# Mutating a nanobody against YALI0D06578p

## The starting design

The target is YALI0D06578p from Saccharomycetales, possibly a single domain of it, and the binder is a 118-residue nanobody.

Target sequence: MSKGPNANADFQNQYNAFKESLQQLSRKIGEIEGESEEHKLVLETLQPMADDRKCFRMIGGVIVEKNVKDVQKDLETNFEQLKKVTDQLMQQYAKVQKEMKDWQVKNNVKVVQQ

Starting nanobody: QVQLVESGGGLVQAGGSLRLSCAASRSLRGILSIGWYRQAPGKQRELVADIILHDILIYADSVKGRFTIARDNAKNTAYLQMNSLKPEDTAVYYCNAQTRARPKKNLWGQGTQVTVSS

Here is the predicted structure of the unmutated complex.
Amino acid sequence: MSKGPNANADFQNQYNAFKESLQQLSRKIGEIEGESEEHKLVLETLQPMADDRKCFRMIGGVIVEKNVKDVQKDLETNFEQLKKVTDQLMQQYAKVQKEMKDWQVKNNVKVVQQ
Amino acid sequence: QVQLVESGGGLVQAGGSLRLSCAASRSLRGILSIGWYRQAPGKQRELVADIILHDILIYADSVKGRFTIARDNAKNTAYLQMNSLKPEDTAVYYCNAQTRARPKKNLWGQGTQVTVSS
């Protein structure tokens, strides 16, 4: 509970903490969505190739022989995992956004341009 | 816009090696794939090797086991190491990059001549 002259500074610090959390989540969501788009572009590039065409994956500095079909399957699996992570981050973003809104209403906090 | 410049071509005896370089004018991080095509006289341009992102490597059957593609993002350069060269590898070699844009854009280098004598 804030009292006296420090109440405004405490509210400003709390507001900044909410904004920073939302910004961090937004940046992470953007990163994951970018990775998802990369997977889609690669899958589109592989789609016209023969399923049994040999290719290689470099995983942690190790070269693994695969074929196009196996690589597509790996990428589809990763894409589904990225979708799950995106959904979880969006739920977390909505939760923080609601907490911030509730905090603003409870404390009669208004955003000041300065 | 990314510009591609090839180097490293030349004349080499059969069984020899060459290393082609493709220098990009800007960061390769905006590039989905970078690779090499070749065109021999009277033939259509064909894929030789491609690296998608940094971890999916594709080779033509005719060069598998002899050629190696690599990408160095720090130097904005892709390399094609060509070993055990054969006269049928004689061609103009072109660097190609695909962007992450939609629709996909292909960027091409000027080409570098590789001639393998028997």

Residues are numbered sequentially along each chain, without an antibody numbering scheme. All structures and effects on binding come from a computer model's assessment of the interface, and none is measured.

The nanobody's CDR2 runs alongside a target strand, with backbone hydrogen bonds from Asp55 to target Met58 and from Leu57 to target Phe56. Its Leu32, Ile52 and Leu53 rest on a target helix around Leu41 and Val42. In CDR3, Arg100, Arg102 and Lys104 meet that helix's glutamates and Thr45. Each round mutates the working design, the highest-ranked nanobody up to that point, and is compared with it.

## Round 1: Leu57→Glu

In CDR2, Leu57 lies against target Phe56 and shares a backbone hydrogen bond with it. Glutamate here is predicted to be very harmful. The backbone bond survives, but the side-chain contact goes, as does the bond from the nanobody's Tyr59 to target Arg53. A charged group probably suits this nonpolar spot poorly.

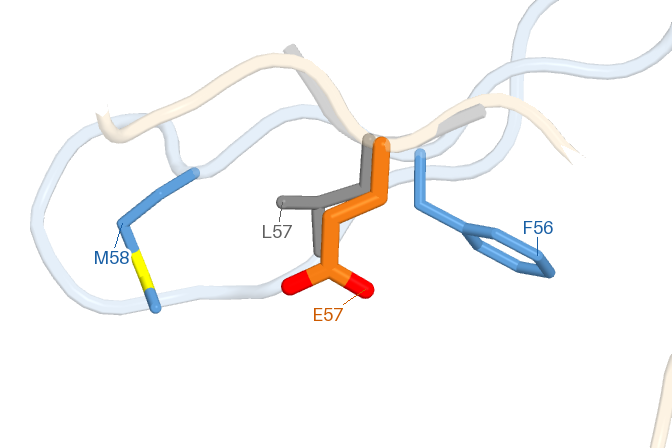
Leu57→Glu near target Phe56 and Met58, with the old side chain gray, the new one orange and target residues blue. Each close-up shows one of several predicted models, with close polar atoms joined by dashes; the description keeps to bonds found in a majority of the models.

## Round 2: Arg102→His

Arg102 in CDR3 forms salt bridges with target Glu37 and Glu44 and touches target Leu41. With histidine, the design ranks far lower, and the model cannot place it reliably. Shorter and mostly uncharged, histidine is unlikely to bridge both glutamates.

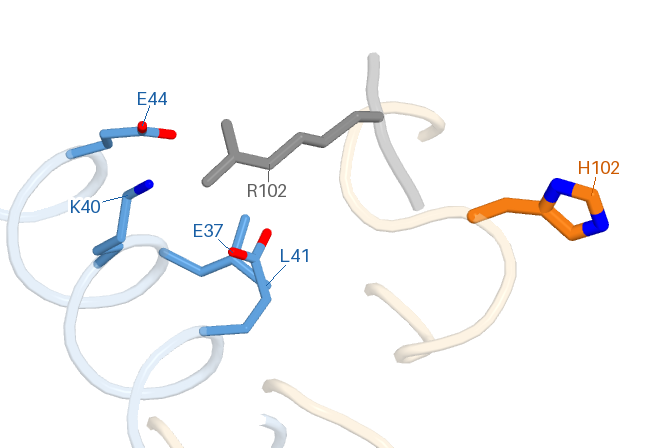
Arg102→His, overlaid on the earlier pose, with target Glu37, Lys40, Leu41 and Glu44.

## Round 3: Leu57→Pro

Proline replaces the leucine that pairs with target Phe56. The predicted effect is strongly negative, and no dependable binding arrangement emerges. Proline lacks an amide hydrogen and constrains the backbone, which could disrupt pairing with the target strand.

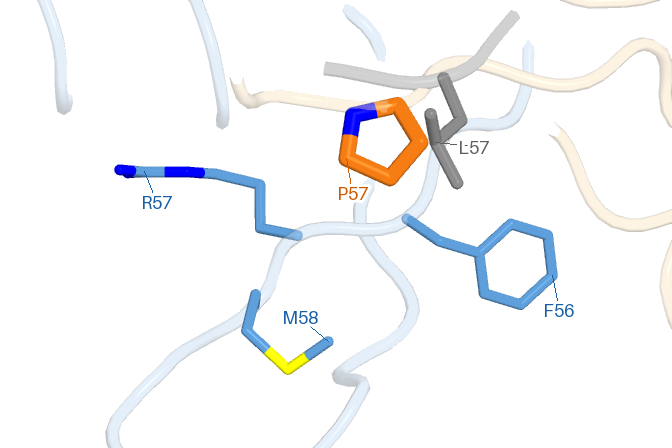
Leu57→Pro with target Phe56, Arg57 and Met58.

## Round 4: Arg102→Asn

The arginine linking target Glu37 and Glu44 becomes a small, neutral amide. This variant ranks much lower, and its position on the target is uncertain. Polarity alone seems no substitute for arginine's charge and reach.

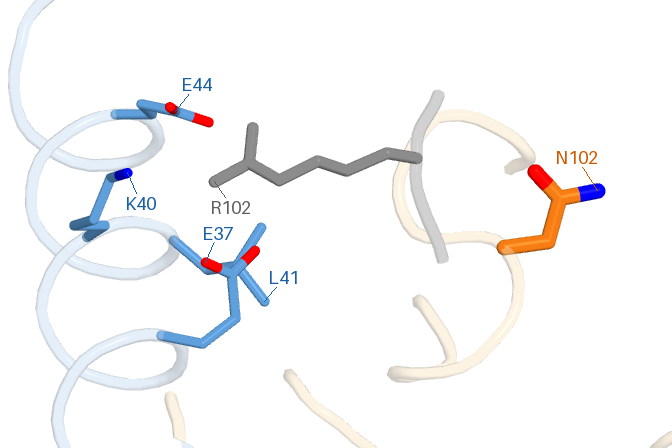
Arg102→Asn, overlaid on the earlier pose, with target Glu37, Lys40, Leu41 and Glu44.

## Round 5: Arg102→Ile

Arg102, which has nonpolar contact with target Leu41 as well as its salt bridges, becomes isoleucine. The mutation is predicted to be severely harmful. Ile102 only grazes target Glu37, and CDR2 loses contacts with target Phe56 and Arg53, suggesting that the salt bridges steady the wider interface.

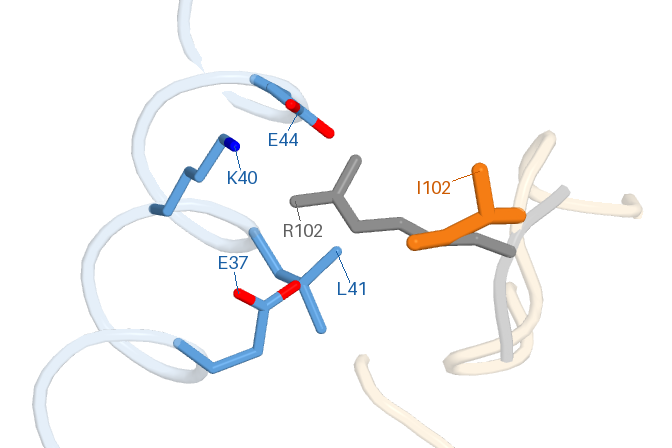
Arg102→Ile with target Glu37, Lys40, Leu41 and Glu44.

## Round 6: Lys104→Leu

Lys104 in CDR3 leans on target Leu41 and hydrogen-bonds to that residue's backbone and to target Thr45. Leucine ranks lower. It still touches Leu41 but can make neither bond, a loss that added CDR2 contacts apparently do not offset.

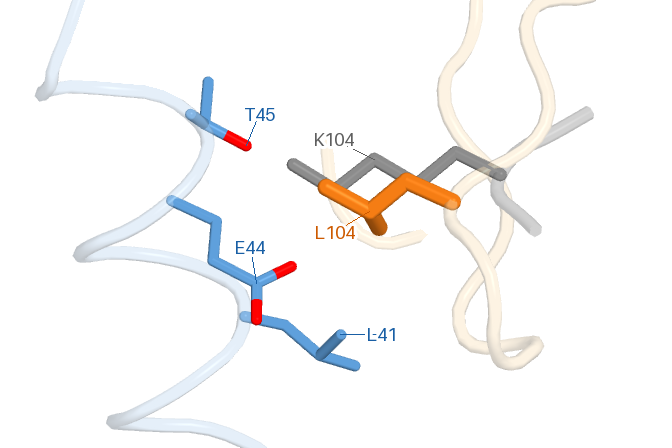
Lys104→Leu with target Leu41, Glu44 and Thr45.

## Round 7: Asp55→Gly

Asp55 in CDR2 has a salt bridge to target Arg57, plus a backbone bond and close contact with target Met58. Glycine is predicted to be helpful, and this variant becomes the working design.

Of those interactions only the backbone bond remains. However, the nanobody's His54 now bonds to target Arg57 through a backbone hydrogen bond and reaches target Leu75, while its Leu32 gains target Val42. Glycine's flexibility may let the loop settle in a way that outweighs the lost salt bridge.

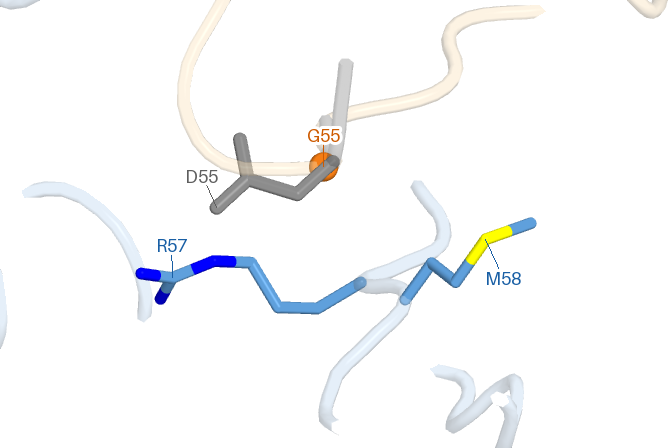
Asp55→Gly with target Arg57 and Met58.

## Round 8: Leu57→Ala

On the Gly55 background, the leucine against target Phe56 is trimmed to alanine. The predicted effect is large and negative. The backbone bond holds, but side-chain contact with Phe56 disappears and the nanobody's Arg102 leaves target Leu41. A methyl group is probably too small to support this part of the interface.

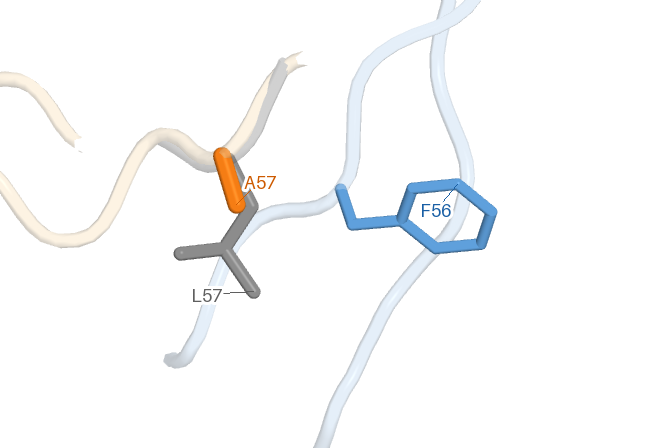
Leu57→Ala with target Phe56.

## Round 9: His54→Phe

His54 in CDR2 touches target Leu75 and has a backbone hydrogen bond with target Arg57. Phenylalanine ranks higher and joins Gly55 in the working design. It keeps both interactions and adds contact with target Glu38, His39 and Val42. The gain plausibly comes from filling the space between these helical residues more completely.

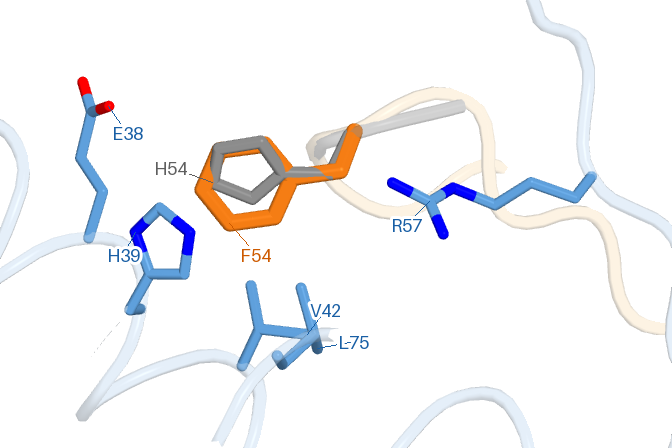
His54→Phe with target Glu38, His39, Val42, Arg57 and Leu75.

## Round 10: Leu57→Ile

Leu57, still against target Phe56, is exchanged for its isomer. This is predicted to be harmless but brings no gain, so leucine stays. Ile57 keeps the backbone bond without the side-chain contact, implying that this particular contact is dispensable when similar bulk remains.

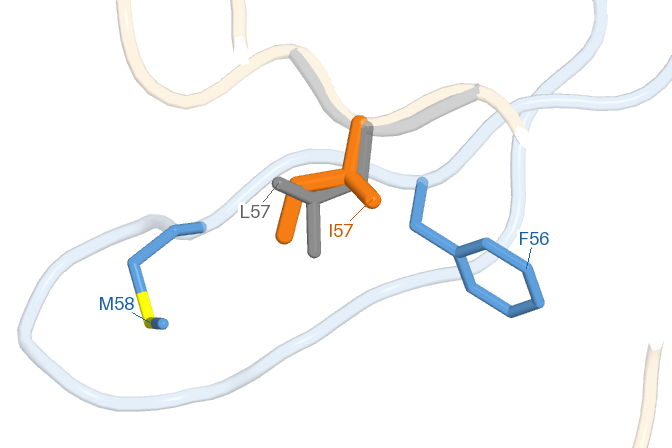
Leu57→Ile with target Phe56 and Met58.

## Round 11: Leu57→Met

A longer, flexible side chain replaces the leucine beside target Phe56. The ranking is essentially unchanged, and the mutation is not kept. Met57 preserves both interactions with Phe56 and reaches target Ile63, while the nanobody's Ile58 loses target Cys55. Methionine appears to be an equivalent nonpolar filler.

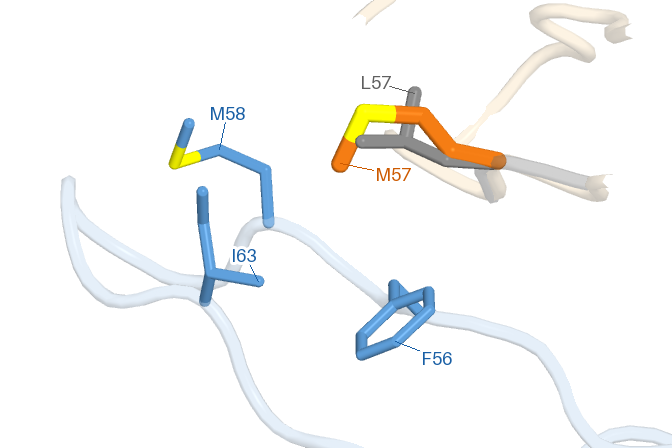
Leu57→Met with target Phe56, Met58 and Ile63.

## Round 12: Phe54→Gln

Phe54, seated among target Glu38, His39, Val42 and Leu75, becomes glutamine. The predicted effect is neutral, and phenylalanine remains. Gln54 hydrogen-bonds to target Glu35, Glu38 and His39 while retaining the Leu75 contact and the backbone bond to target Arg57. These polar bonds may make up for lost nonpolar contact.

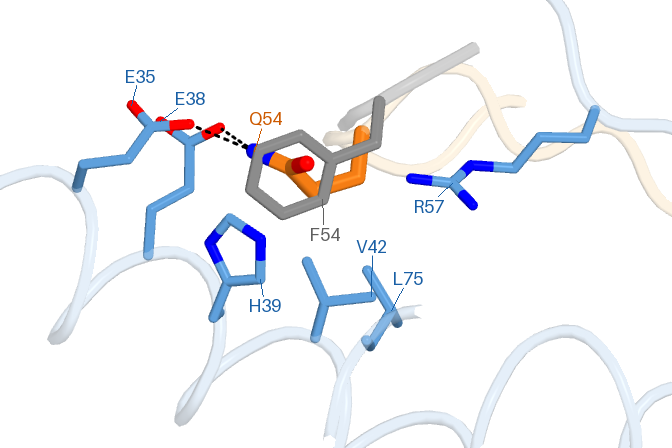
Phe54→Gln with target Glu35, Glu38, His39, Val42, Arg57 and Leu75.

## Round 13: Leu57→Tyr

Tyrosine puts an aromatic ring where leucine meets target Phe56. The variant ranks about level with the working design and is not adopted. Only the backbone bond remains, again suggesting that uncharged bulk matters more than an exact fit.

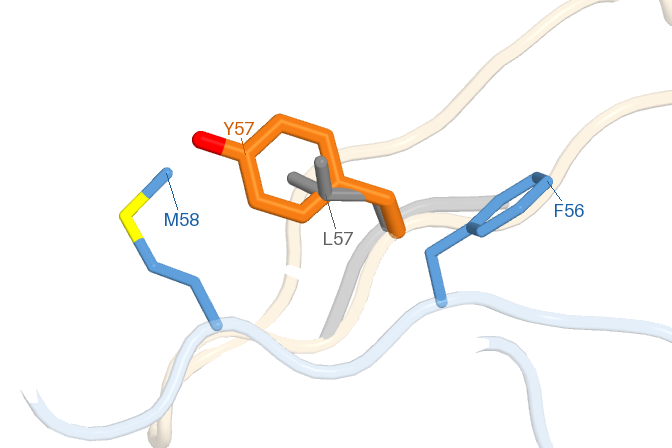
Leu57→Tyr with target Phe56 and Met58.

## Round 14: Arg100→Pro

Arg100 in CDR3 rests against target Glu38 and forms a salt bridge with it. Proline is predicted to be harmless, though no improvement, so arginine stays. Pro100 merely brushes target Leu41. This salt bridge seems to contribute much less than those of the nanobody's Arg102.

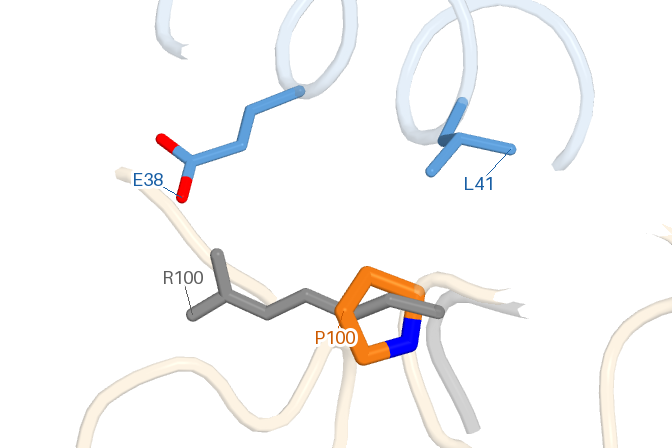
Arg100→Pro with target Glu38 and Leu41.

## Round 15: Leu57→Phe

The leucine touching target Phe56 becomes a phenylalanine itself. The ranking hardly moves, and the working design is unchanged. Phe57 keeps the backbone bond and shifts its side-chain contact to target Met58, apparently an even trade between nonpolar partners.

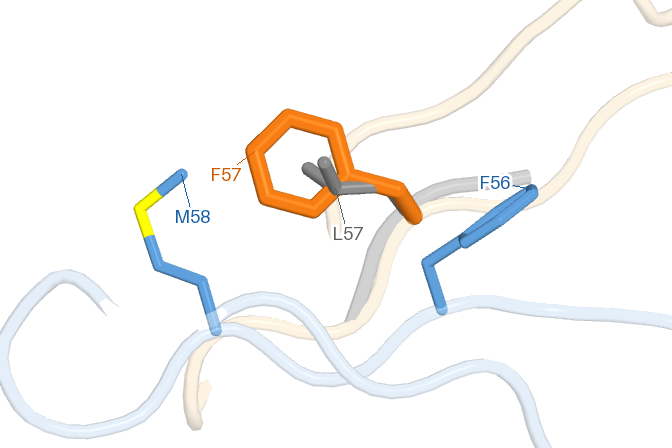
Leu57→Phe with target Phe56 and Met58.

## Round 16: Phe54→Glu

Glutamate replaces the ring that contacts target Glu38, His39, Val42 and Leu75. The design ranks far lower. Glu54 loses all these contacts and the backbone bond to target Arg57, keeping only a faint touch on target Met58. Since the similarly shaped glutamine is tolerated, repulsion from target Glu35 and Glu38 is the likely cause.

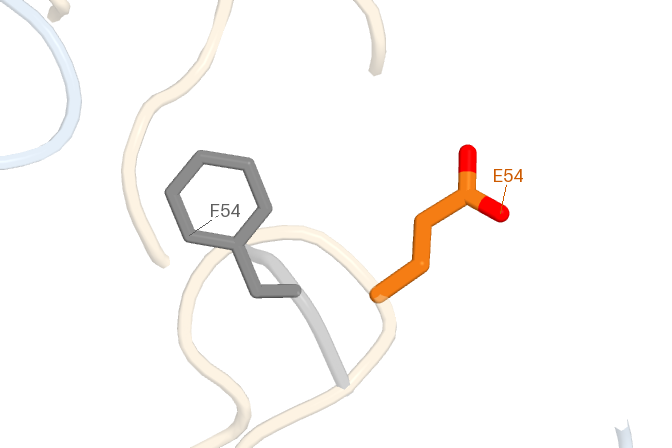
Phe54→Glu, with the old binder overlaid on the new pose and no target residue near enough to draw.

## Round 17: Lys104→Tyr

Lys104, hydrogen-bonded to target Thr45 and the target Leu41 backbone, becomes tyrosine. The predicted effect is negative. Tyr104 lies against Leu41 and bonds to target Glu37, but both original bonds are gone. As with leucine, losing those bonds or the positive charge probably explains the drop.

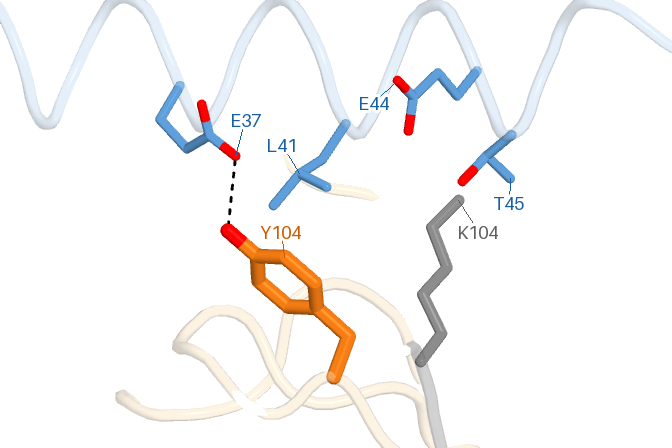
Lys104→Tyr with target Glu37, Leu41, Glu44 and Thr45.

## The final design

The best design overall carries Asp55→Gly and His54→Phe. It ranks far higher than the start, and its interface is predicted with moderate confidence.

Final nanobody: QVQLVESGGGLVQAGGSLRLSCAASRSLRGILSIGWYRQAPGKQRELVADIILFGILIYADSVKGRFTIARDNAKNTAYLQMNSLKPEDTAVYYCNAQTRARPKKNLWGQGTQVTVSS

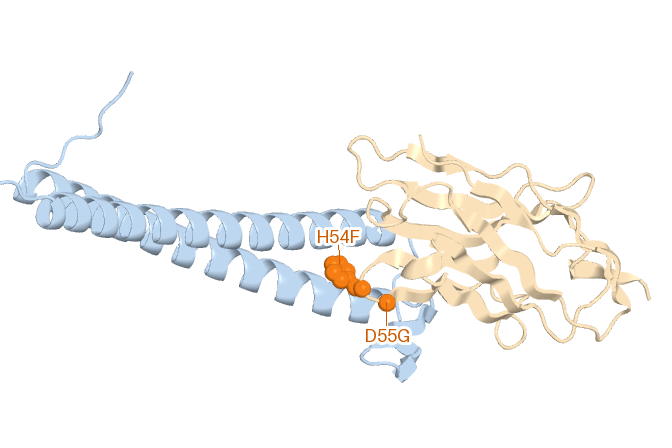
The final complex, with the target pale blue, the nanobody pale orange and the side chains changed from the start as orange spheres.

## What the target wants from a binder

The predictions favor a binder that holds the target's helix with CDR3 and pairs with its strand through CDR2. On the helix, they favor arginine at binder position 102, spanning target Glu37 and Glu44, and lysine at 104, bonding to target Thr45 and the Leu41 backbone. Every replacement tried at either position ranks lower, whereas binder position 100 tolerates losing its salt bridge.

In CDR2, they favor glycine over aspartate at position 55. Position 54 does best with a neutral side chain that engages the patch around target His39 and Leu75, either phenylalanine or glutamine. Position 57 calls for an intact backbone bond to target Phe56 and a sizeable uncharged side chain, with leucine, isoleucine, methionine, phenylalanine and tyrosine about equal. The predictions argue against negative charge at binder positions 54 and 57, and against alanine or proline at 57.